# Side-chain edits to a minibinder against a CBM2 domain surface

The site on the CBM2 domain-containing protein from Sphaerisporangium poses a mixed chemical problem. Its strands and adjoining loops display tryptophan rings among small aliphatic, polar and charged side chains, so a binder has to cover nonpolar surface while accommodating groups that would otherwise bond to water. Every structure and binding effect described here is computed rather than measured.

Target sequence: MRLLNRLAAIGTAGLLATALWGGGTAHAMDPLAVFSCDVDLTITSEWPTGYVATLRYTNTGTEPFSPWIGHFELPAGDTFGTAWNGVFATAPPIVQVKAAPWAGPGMAAGSWAEVGFVVSRTAAHGPPINYKLNGVVCTV

Starting binder sequence: DPSYFSEDPRALARYLRDQFLENRNLDPEAVRAILDFVRRAARRPGLSRKQRRFYAFMQAMLEKRLERLEQ

This is the structural model for those sequences.
């Protein structure tokens, strides 16, 4: 009876077909699978003691990142502040981010996620660096 | 914070209040800059209902914070 409840939206054959068509299994076994990403950082406002930025991670590969986990690093003298559109954790100089709870945790091939944050400065010397998505180094 | 990740609108509003309205580490320049961002972001075409609700609450908290700063 659990199968019937879980199959209410998709029949038993549909679940098996959905599982076979689920991107992870087919794409994970593909020898042509590519894991790549791009970031676009925009400083939307800047003042002497800080800035607001948006950061877009784009999955430029052929496979989903599920779940996706972004990584970037702040220069010495910069402190991570308030942030939104994601779940953030810090261990200076590292900042990690994953999907907001109202968004699905995955980033399909060709899809993107955009987050925002504030940086406070005491000796800031440039933007965040060292961008990764699930350990994959992103182009800038 | 589990209350941050609830689909309950009251939990979302409480989270945004704590992050933007009541956050003493958020200085006035940051408040203005984030408010300017969220006003532009809320006008983007194709926002989901959940994203639109998030930006609406975020904007409301920042506007209220700015009122307090200007008193």
């Amino acid at each position: 009876m659990r199968l019937l409840n879980r199959l209410a939206a998709i029949g038993t054959a549909g679940l098996l077909a959905t599982a076979l068509w689920g991107g992870g299994t087919a794409h994970a076994m593909d020898p042509l699978a590519v894991f790549s990403c791009d970031v676009d950082l925009t400083i939307t406002s800047e003042w002497p003691t800080g800035y607001v930025a948006t950061l877009r991670y784009t999955n430029t590969g052929t496979e989903p990142f599920s779940p996706w986990i972004g990584h970037f690093e702040l220069p010495a003298g910069d402190t991570f502040g308030t942030a939104w559109n994601g779940v953030f954790a810090t261990a200076p100089p590292i900042v990690q981010v994953k999907a907001a709870p109202w968004a699905g945790p995955g980033m399909a091939a060709g899809s993107w996620a955009e987050v925002g944050f504030v940086v406070s400065r005491t000796a800031a010397h440039g933007p965040p660096i060292n961008y990764k998505l699930n350990g994959v180094v992103c182009t800038v | 914070d589990p209350s941050y990740f609830s689909e309950d609108p009251r939990a979302l509003a409480r989270y945004l209040r704590d992050q933007f309205l009541e956050n003493r580490n958020l200085d006035p320049e940051a408040v203005r800059a984030i408010l300017d961002f969220v006003r532009r972001a809320a006008r983007r075409p194709g926002l989901s209902r959940k994203q639109r609700r998030f930006y609406a609450f975020m904007q409301a908290m920042l506007e209220k914070r700015l009122e307090r700063l200007e008193q």

The 71-residue binder meets the target with three helices and nearby loops. Each round edits one binder residue in the baseline, the best design up to that point.

## Round 1: Asp8 to Glu

Asp8, in the binder's N-terminal loop, has no consistent contact with the target. Lengthening it to Glu is predicted to be very harmful. The variant has no reliable binding pose, a result that the contacts do not explain.

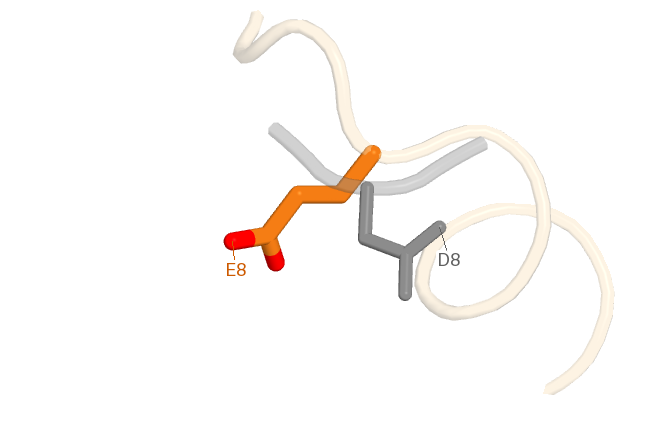
Asp8 to Glu, overlaid on the earlier pose, with the old side chain gray and the new one orange; target residues, blue in other close-ups, are too distant to appear. Each close-up shows one of several predicted models, with close polar atoms joined by dashes; the text goes by what most predictions agree on, which may be fewer bonds.

## Round 2: Gln19 to Phe

Gln19, in helix 1, only grazes target Thr82. With Phe in its place, the modelled interface improves, and this variant becomes the baseline.

The new ring rests against target Thr82 and Trp84, probably covering them with a flat, nonpolar face that Gln lacks. The binder also shifts: its Tyr4 reaches target Lys98, and its Phe5 reaches target Ala99 and Pro105. In exchange, binder Phe20 leaves target Thr82 and Trp84, and binder Ala30 leaves target Trp47. Some of the benefit may come from this repositioning.

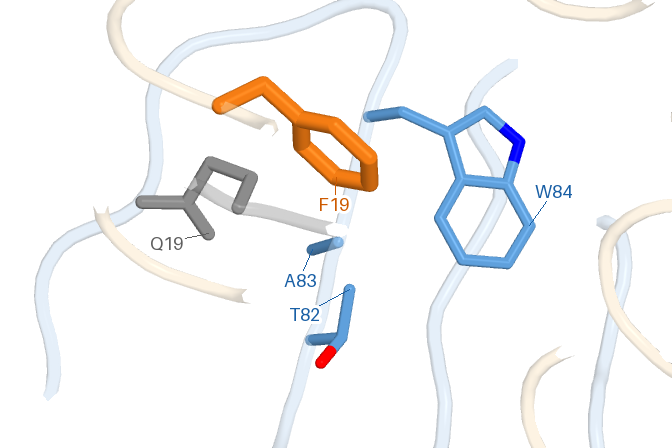
Gln19 to Phe, with target Thr82, Ala83 and Trp84.

## Round 3: Leu26 to Thr

Leu26 lies in the loop after helix 1 and brushes target Thr82. The modelled interface deteriorates sharply with Thr, leaving the binder's placement uncertain. So marginal a contact hardly explains the loss; Leu may instead help shape the loop.

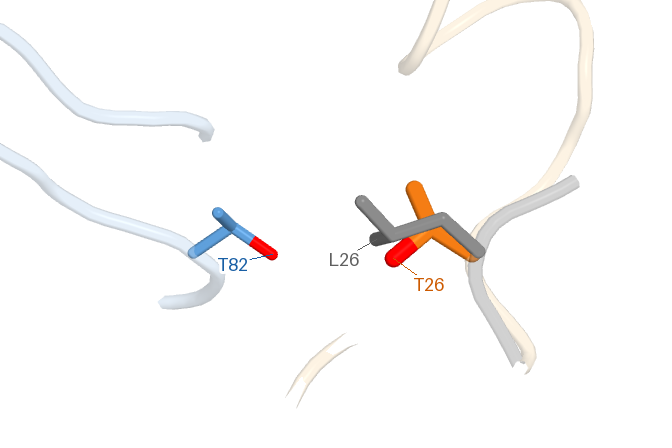
Leu26 to Thr, beside target Thr82.

## Round 4: Gln51 to Arg

From helix 3, Gln51 hydrogen-bonds to target Asn85 and lies against target Trp102. Arg makes the modelled interaction much weaker, and no dependable pose emerges. The neutral amide probably offers a hydrogen-bonding geometry that the longer, charged side chain cannot reproduce.

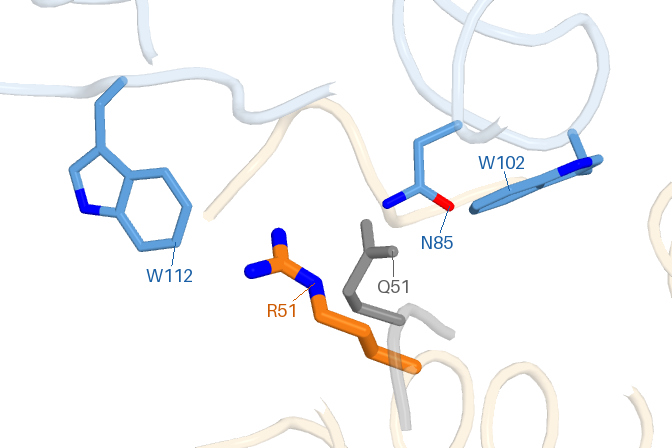
Gln51 to Arg, with target Asn85, Trp102 and Trp112.

## Round 5: Phe19 to Ile

The baseline's Phe19 covers target Thr82 and Trp84. Exchanging it for Ile is predicted to be highly harmful. The binder can no longer be placed with confidence, which suggests that hydrophobicity alone is insufficient without the ring's reach and shape.

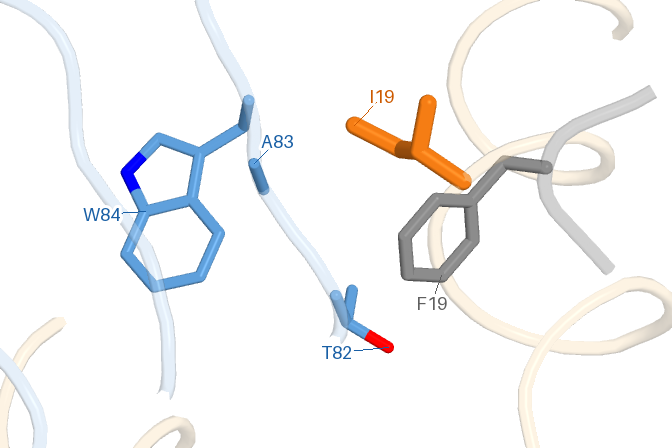
Phe19 to Ile, near target Thr82, Ala83 and Trp84.

## Round 6: Gln51 to Met

Met replaces Gln51, the amide that bonds to target Asn85 and touches target Trp102. The modelled interface deteriorates severely, with no trustworthy pose. Met is close to Gln in size but is a poor hydrogen-bond partner, so this result, like that for Arg, points to a need for the amide.

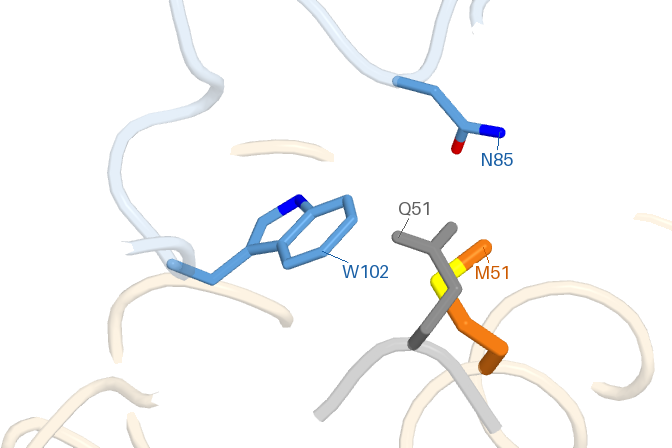
Gln51 to Met, with target Asn85 and Trp102.

## Round 7: Asn23 to Thr

Asn23, in helix 1, sits against target Thr82 and hydrogen-bonds to it. With Thr, the modelled interaction gets far weaker and the pose becomes uncertain. Although Thr is also polar, its hydroxyl lies closer to the backbone and may not reach the same partner.

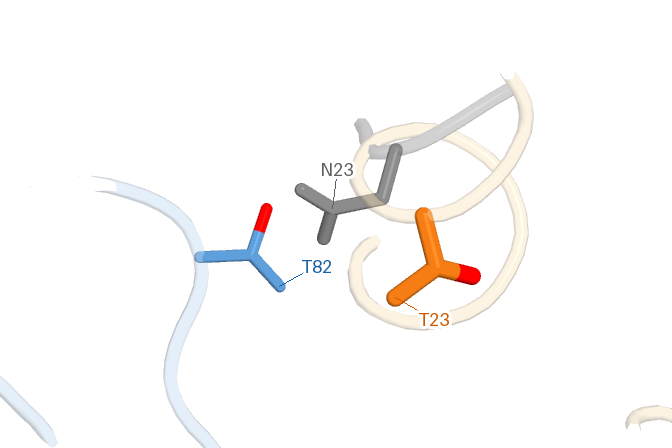
Asn23 to Thr, next to target Thr82.

## Round 8: Lys50 to Gln

Lys50, in helix 3, lies along target Trp102 and hydrogen-bonds to that residue's backbone. The edit to Gln is predicted to be harmful.

Gln still touches the tryptophan but loses the hydrogen bond. The binder shifts, pulling its Tyr4 off target Lys98 and its Phe5 off target Ala99 and Pro105. The longer Lys may help hold an orientation that keeps the N-terminal loop engaged.

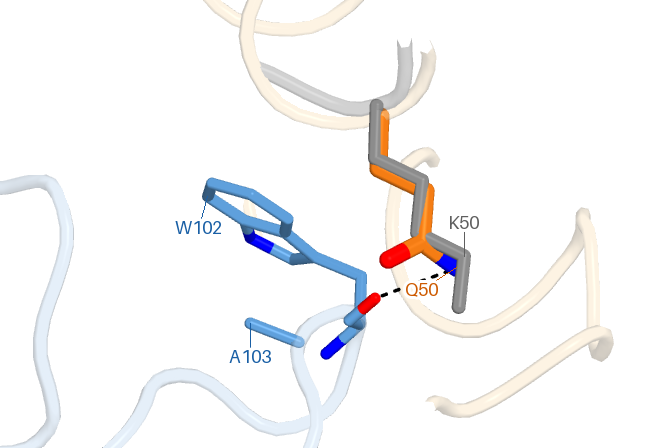
Lys50 to Gln, with target Trp102 and Ala103.

## Round 9: Ile34 to Tyr

Ile34, in helix 2, nestles against target Trp84 and Val118. Introducing Tyr makes the modelled interface deteriorate greatly, and no convincing pose remains. A long ring with a polar tip is probably a poor fit for this compact, nonpolar space.

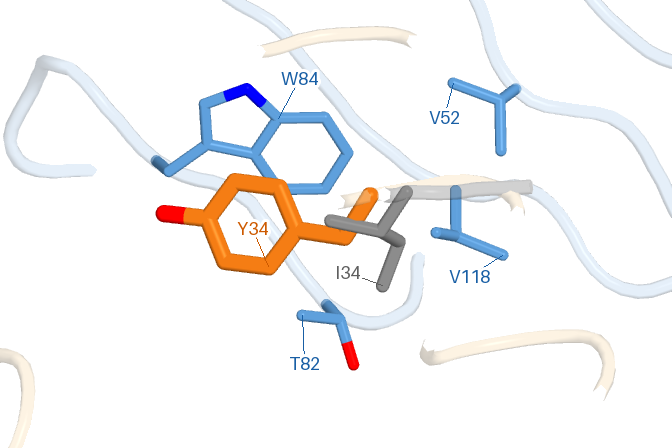
Ile34 to Tyr, overlaid on the earlier pose, with target Val52, Thr82, Trp84 and Val118.

## Round 10: Phe54 to Tyr

Phe54, in helix 3, contacts target Trp84, Asn85 and Trp102, and Tyr adds a hydroxyl to its ring. The modelled interaction gets much weaker.

Tyr hydrogen-bonds to the backbone of target Asn85 and still touches that residue and target Trp102, but it loses target Trp84. Binder Phe37 also parts from target Ala53. Accommodating the hydroxyl seems to cost more in aromatic packing than the new bond returns.

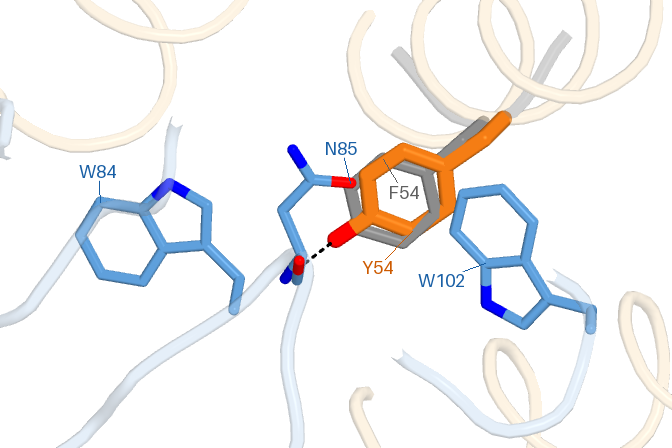
Phe54 to Tyr, among target Trp84, Asn85 and Trp102.

## Round 11: Ser6 to Tyr

In the N-terminal loop, Ser6 forms a backbone-to-backbone hydrogen bond with target Pro101. Tyr here is predicted to be severely harmful, and the complex has no well-defined arrangement. The bond does not involve the side chain, but a bulky ring might prevent the backbones from approaching.

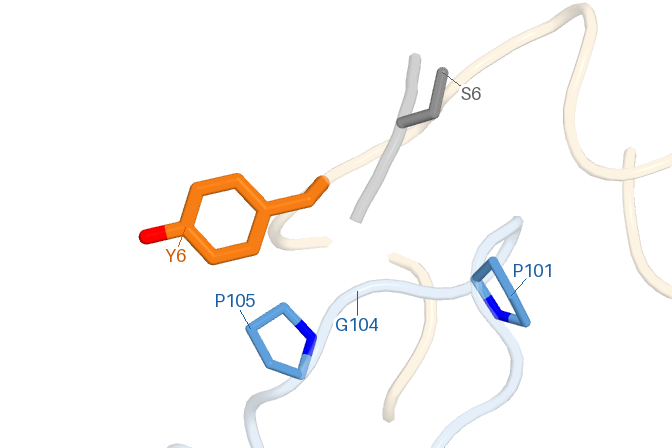
Ser6 to Tyr, overlaid on the earlier pose, with target Pro101, Gly104 and Pro105.

## Round 12: Phe19 to Leu

Leu takes the place of the Phe19 ring that lies on target Thr82 and Trp84. The modelled interface deteriorates steeply, without a reliable pose. Leu generally suits helices better than Ile, so their shared outcome points to the missing ring rather than to helix stability.

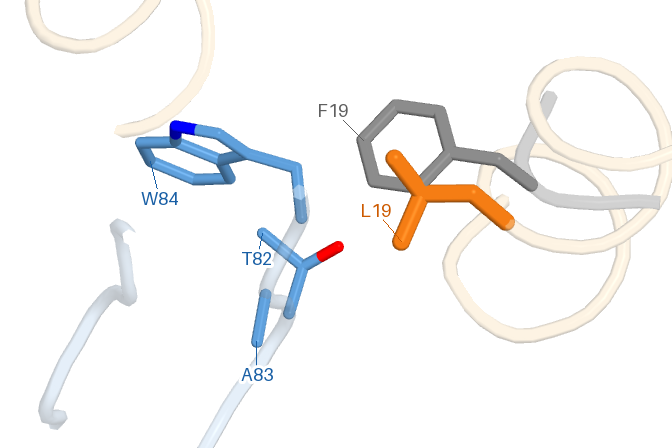
Phe19 to Leu, with target Thr82, Ala83 and Trp84.

## Round 13: Ile34 to Val

Val trims one carbon from Ile34, which meets target Trp84 and Val118. The modelled interaction becomes far weaker, and the binder's position is unresolved. With both Tyr and Val disfavored, this spot appears to demand a close match in size and shape.

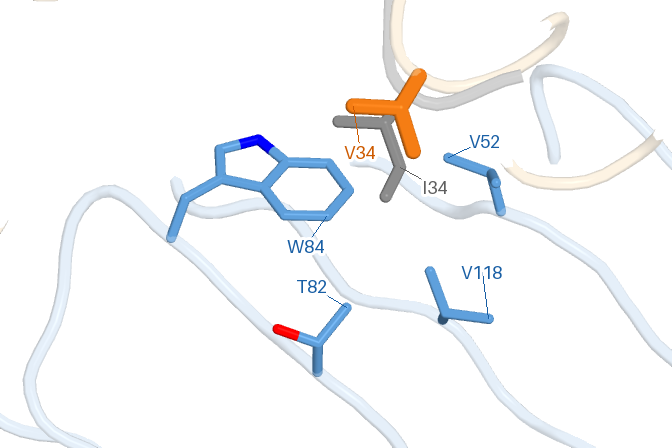
Ile34 to Val, among target Val52, Thr82, Trp84 and Val118.

## Round 14: Leu12 to Arg

Leu12, in helix 1, leans on target Trp102. Substituting Arg is predicted to be very harmful and yields no credible pose. Arg can stack on tryptophan, but here the cost of partly burying a charge may outweigh that attraction.

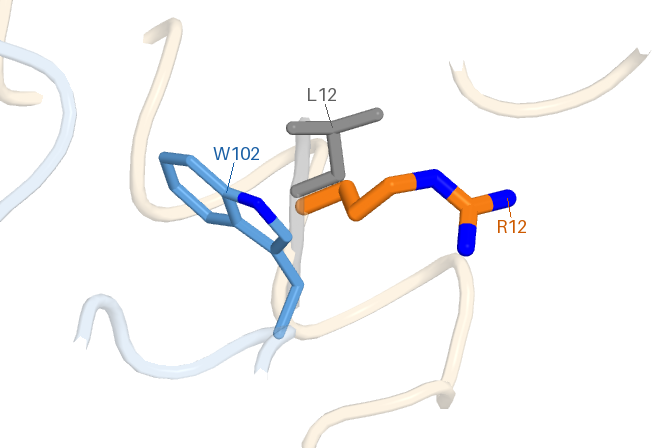
Leu12 to Arg, beside target Trp102.

## Round 15: Tyr4 to Leu

Tyr4, in the N-terminal loop, touches target Lys98 and Pro101 and hydrogen-bonds to the backbone of target Ala99. The modelled interaction gets weaker with Leu, which makes no lasting target contact.

Binder Ser6 and Lys50 lose their hydrogen bonds to the target backbone, and binder Phe54 leaves target Trp84, although binder Arg44 picks up target Trp112. Tyr probably anchors this end of the interface with both its ring and its hydrogen bond.

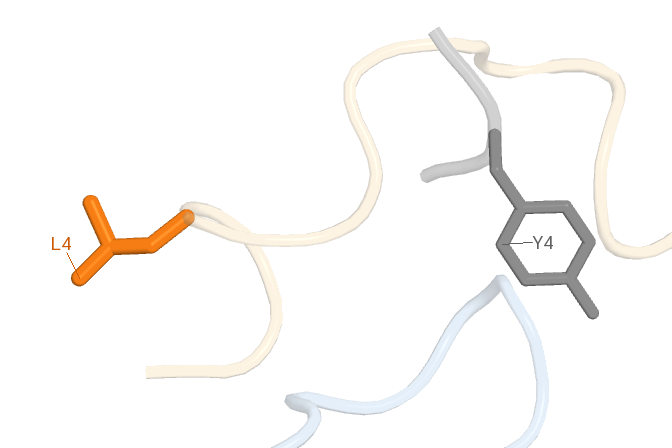
Tyr4 to Leu, with the earlier binder overlaid on the new pose and no target residue near enough to draw.

## Round 16: Phe37 to Glu

Phe37, in helix 2, lies across target Val52, Ala53, Thr54, Trp84 and Gly116. With Glu, the modelled interface improves greatly, and the edit joins Phe19 in the baseline.

Glu hydrogen-bonds to target Thr44 and Thr54 while resting against target Thr44 and Val52. Binder Ile34 also gains contact with target Thr82, and binder Arg44 settles against target Glu114. The likely reason is that threonine hydroxyls pair well with a carboxylate, whereas a phenyl ring offers them no comparable partner.

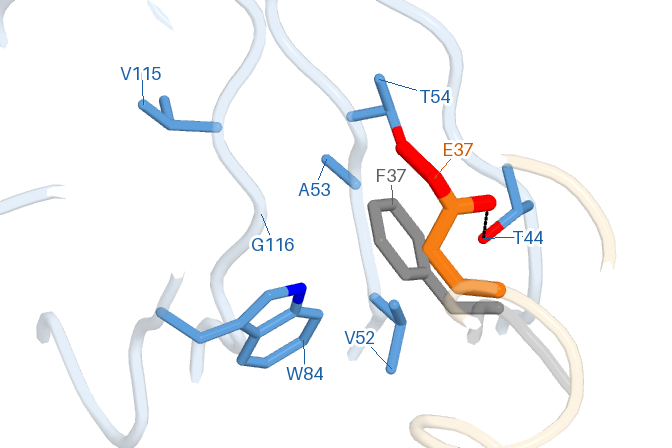
Phe37 to Glu, with target residues including Thr44, Val52, Thr54 and Trp84.

## Round 17: Phe19 to Gln

With Glu37 present, Phe19 still covers target Thr82 and Trp84. Restoring the original Gln is predicted to be strongly harmful.

Gln only skims target Thr82 and Ala83, and the binder moves. Its Phe20 regains target Thr82, and its Glu29 and Ala30 meet target Trp47. However, binder Ala11 loses target Trp102, and binder Tyr15 no longer rests on target Gly86 and Ala100. As in round 2, the ring appears to influence how the whole binder sits.

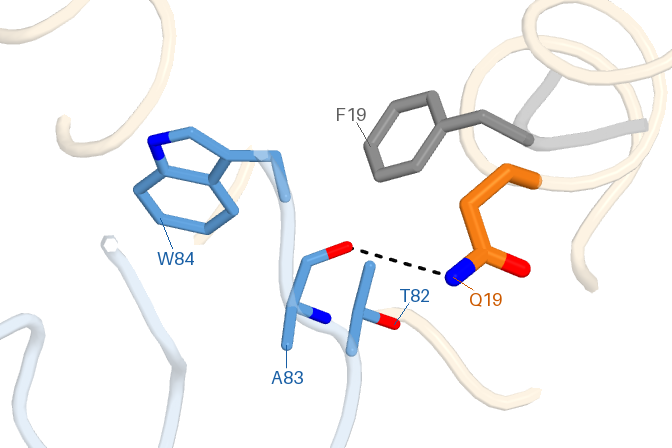
Phe19 to Gln, near target Thr82, Ala83 and Trp84.

## The resulting design

The best design carries Gln19 to Phe and Phe37 to Glu. Its interface is confidently predicted, and its modelled interaction is much stronger than that of the starting binder.

Final sequence: DPSYFSEDPRALARYLRDFFLENRNLDPEAVRAILDEVRRAARRPGLSRKQRRFYAFMQAMLEKRLERLEQ

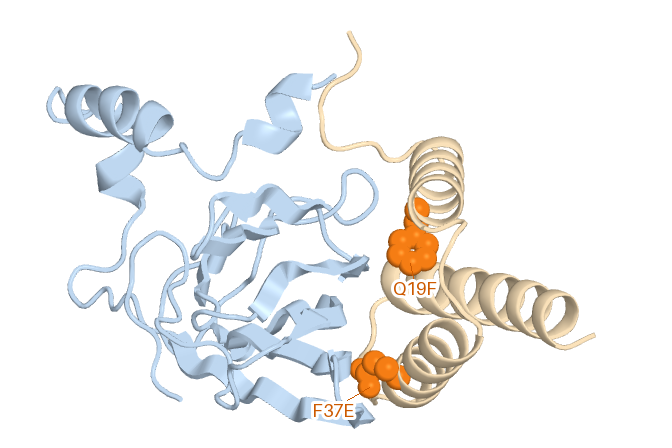
The final complex, with the target pale blue, the binder pale orange and the side chains that differ from the start as orange spheres.

## What this target wants from a binder

The predictions favor closely fitted nonpolar side chains around target Trp84 and Trp102: Phe at binder positions 19 and 54, Ile at 34 and Leu at 12. Binder Tyr15 and Met58 also cover these tryptophans, but no edit tests them.

At polar patches, the predictions favor hydrogen-bond partners of suitable reach: binder Glu37 for target Thr44 and Thr54, binder Asn23 for target Thr82, and binder Gln51 for target Asn85. Along the target stretch from Lys98 to Pro105, they favor keeping the binder's aromatic Tyr4, small Ser6 and long Lys50.

They disfavor Ile, Leu or Gln at binder position 19, resizing 34, adding a hydroxyl at 54, putting a charge at 12, and removing the amides at 23 and 51. Binder Asp8 and Leu26 also appear worth keeping, since having little contact with the target does not make an edit harmless in these models.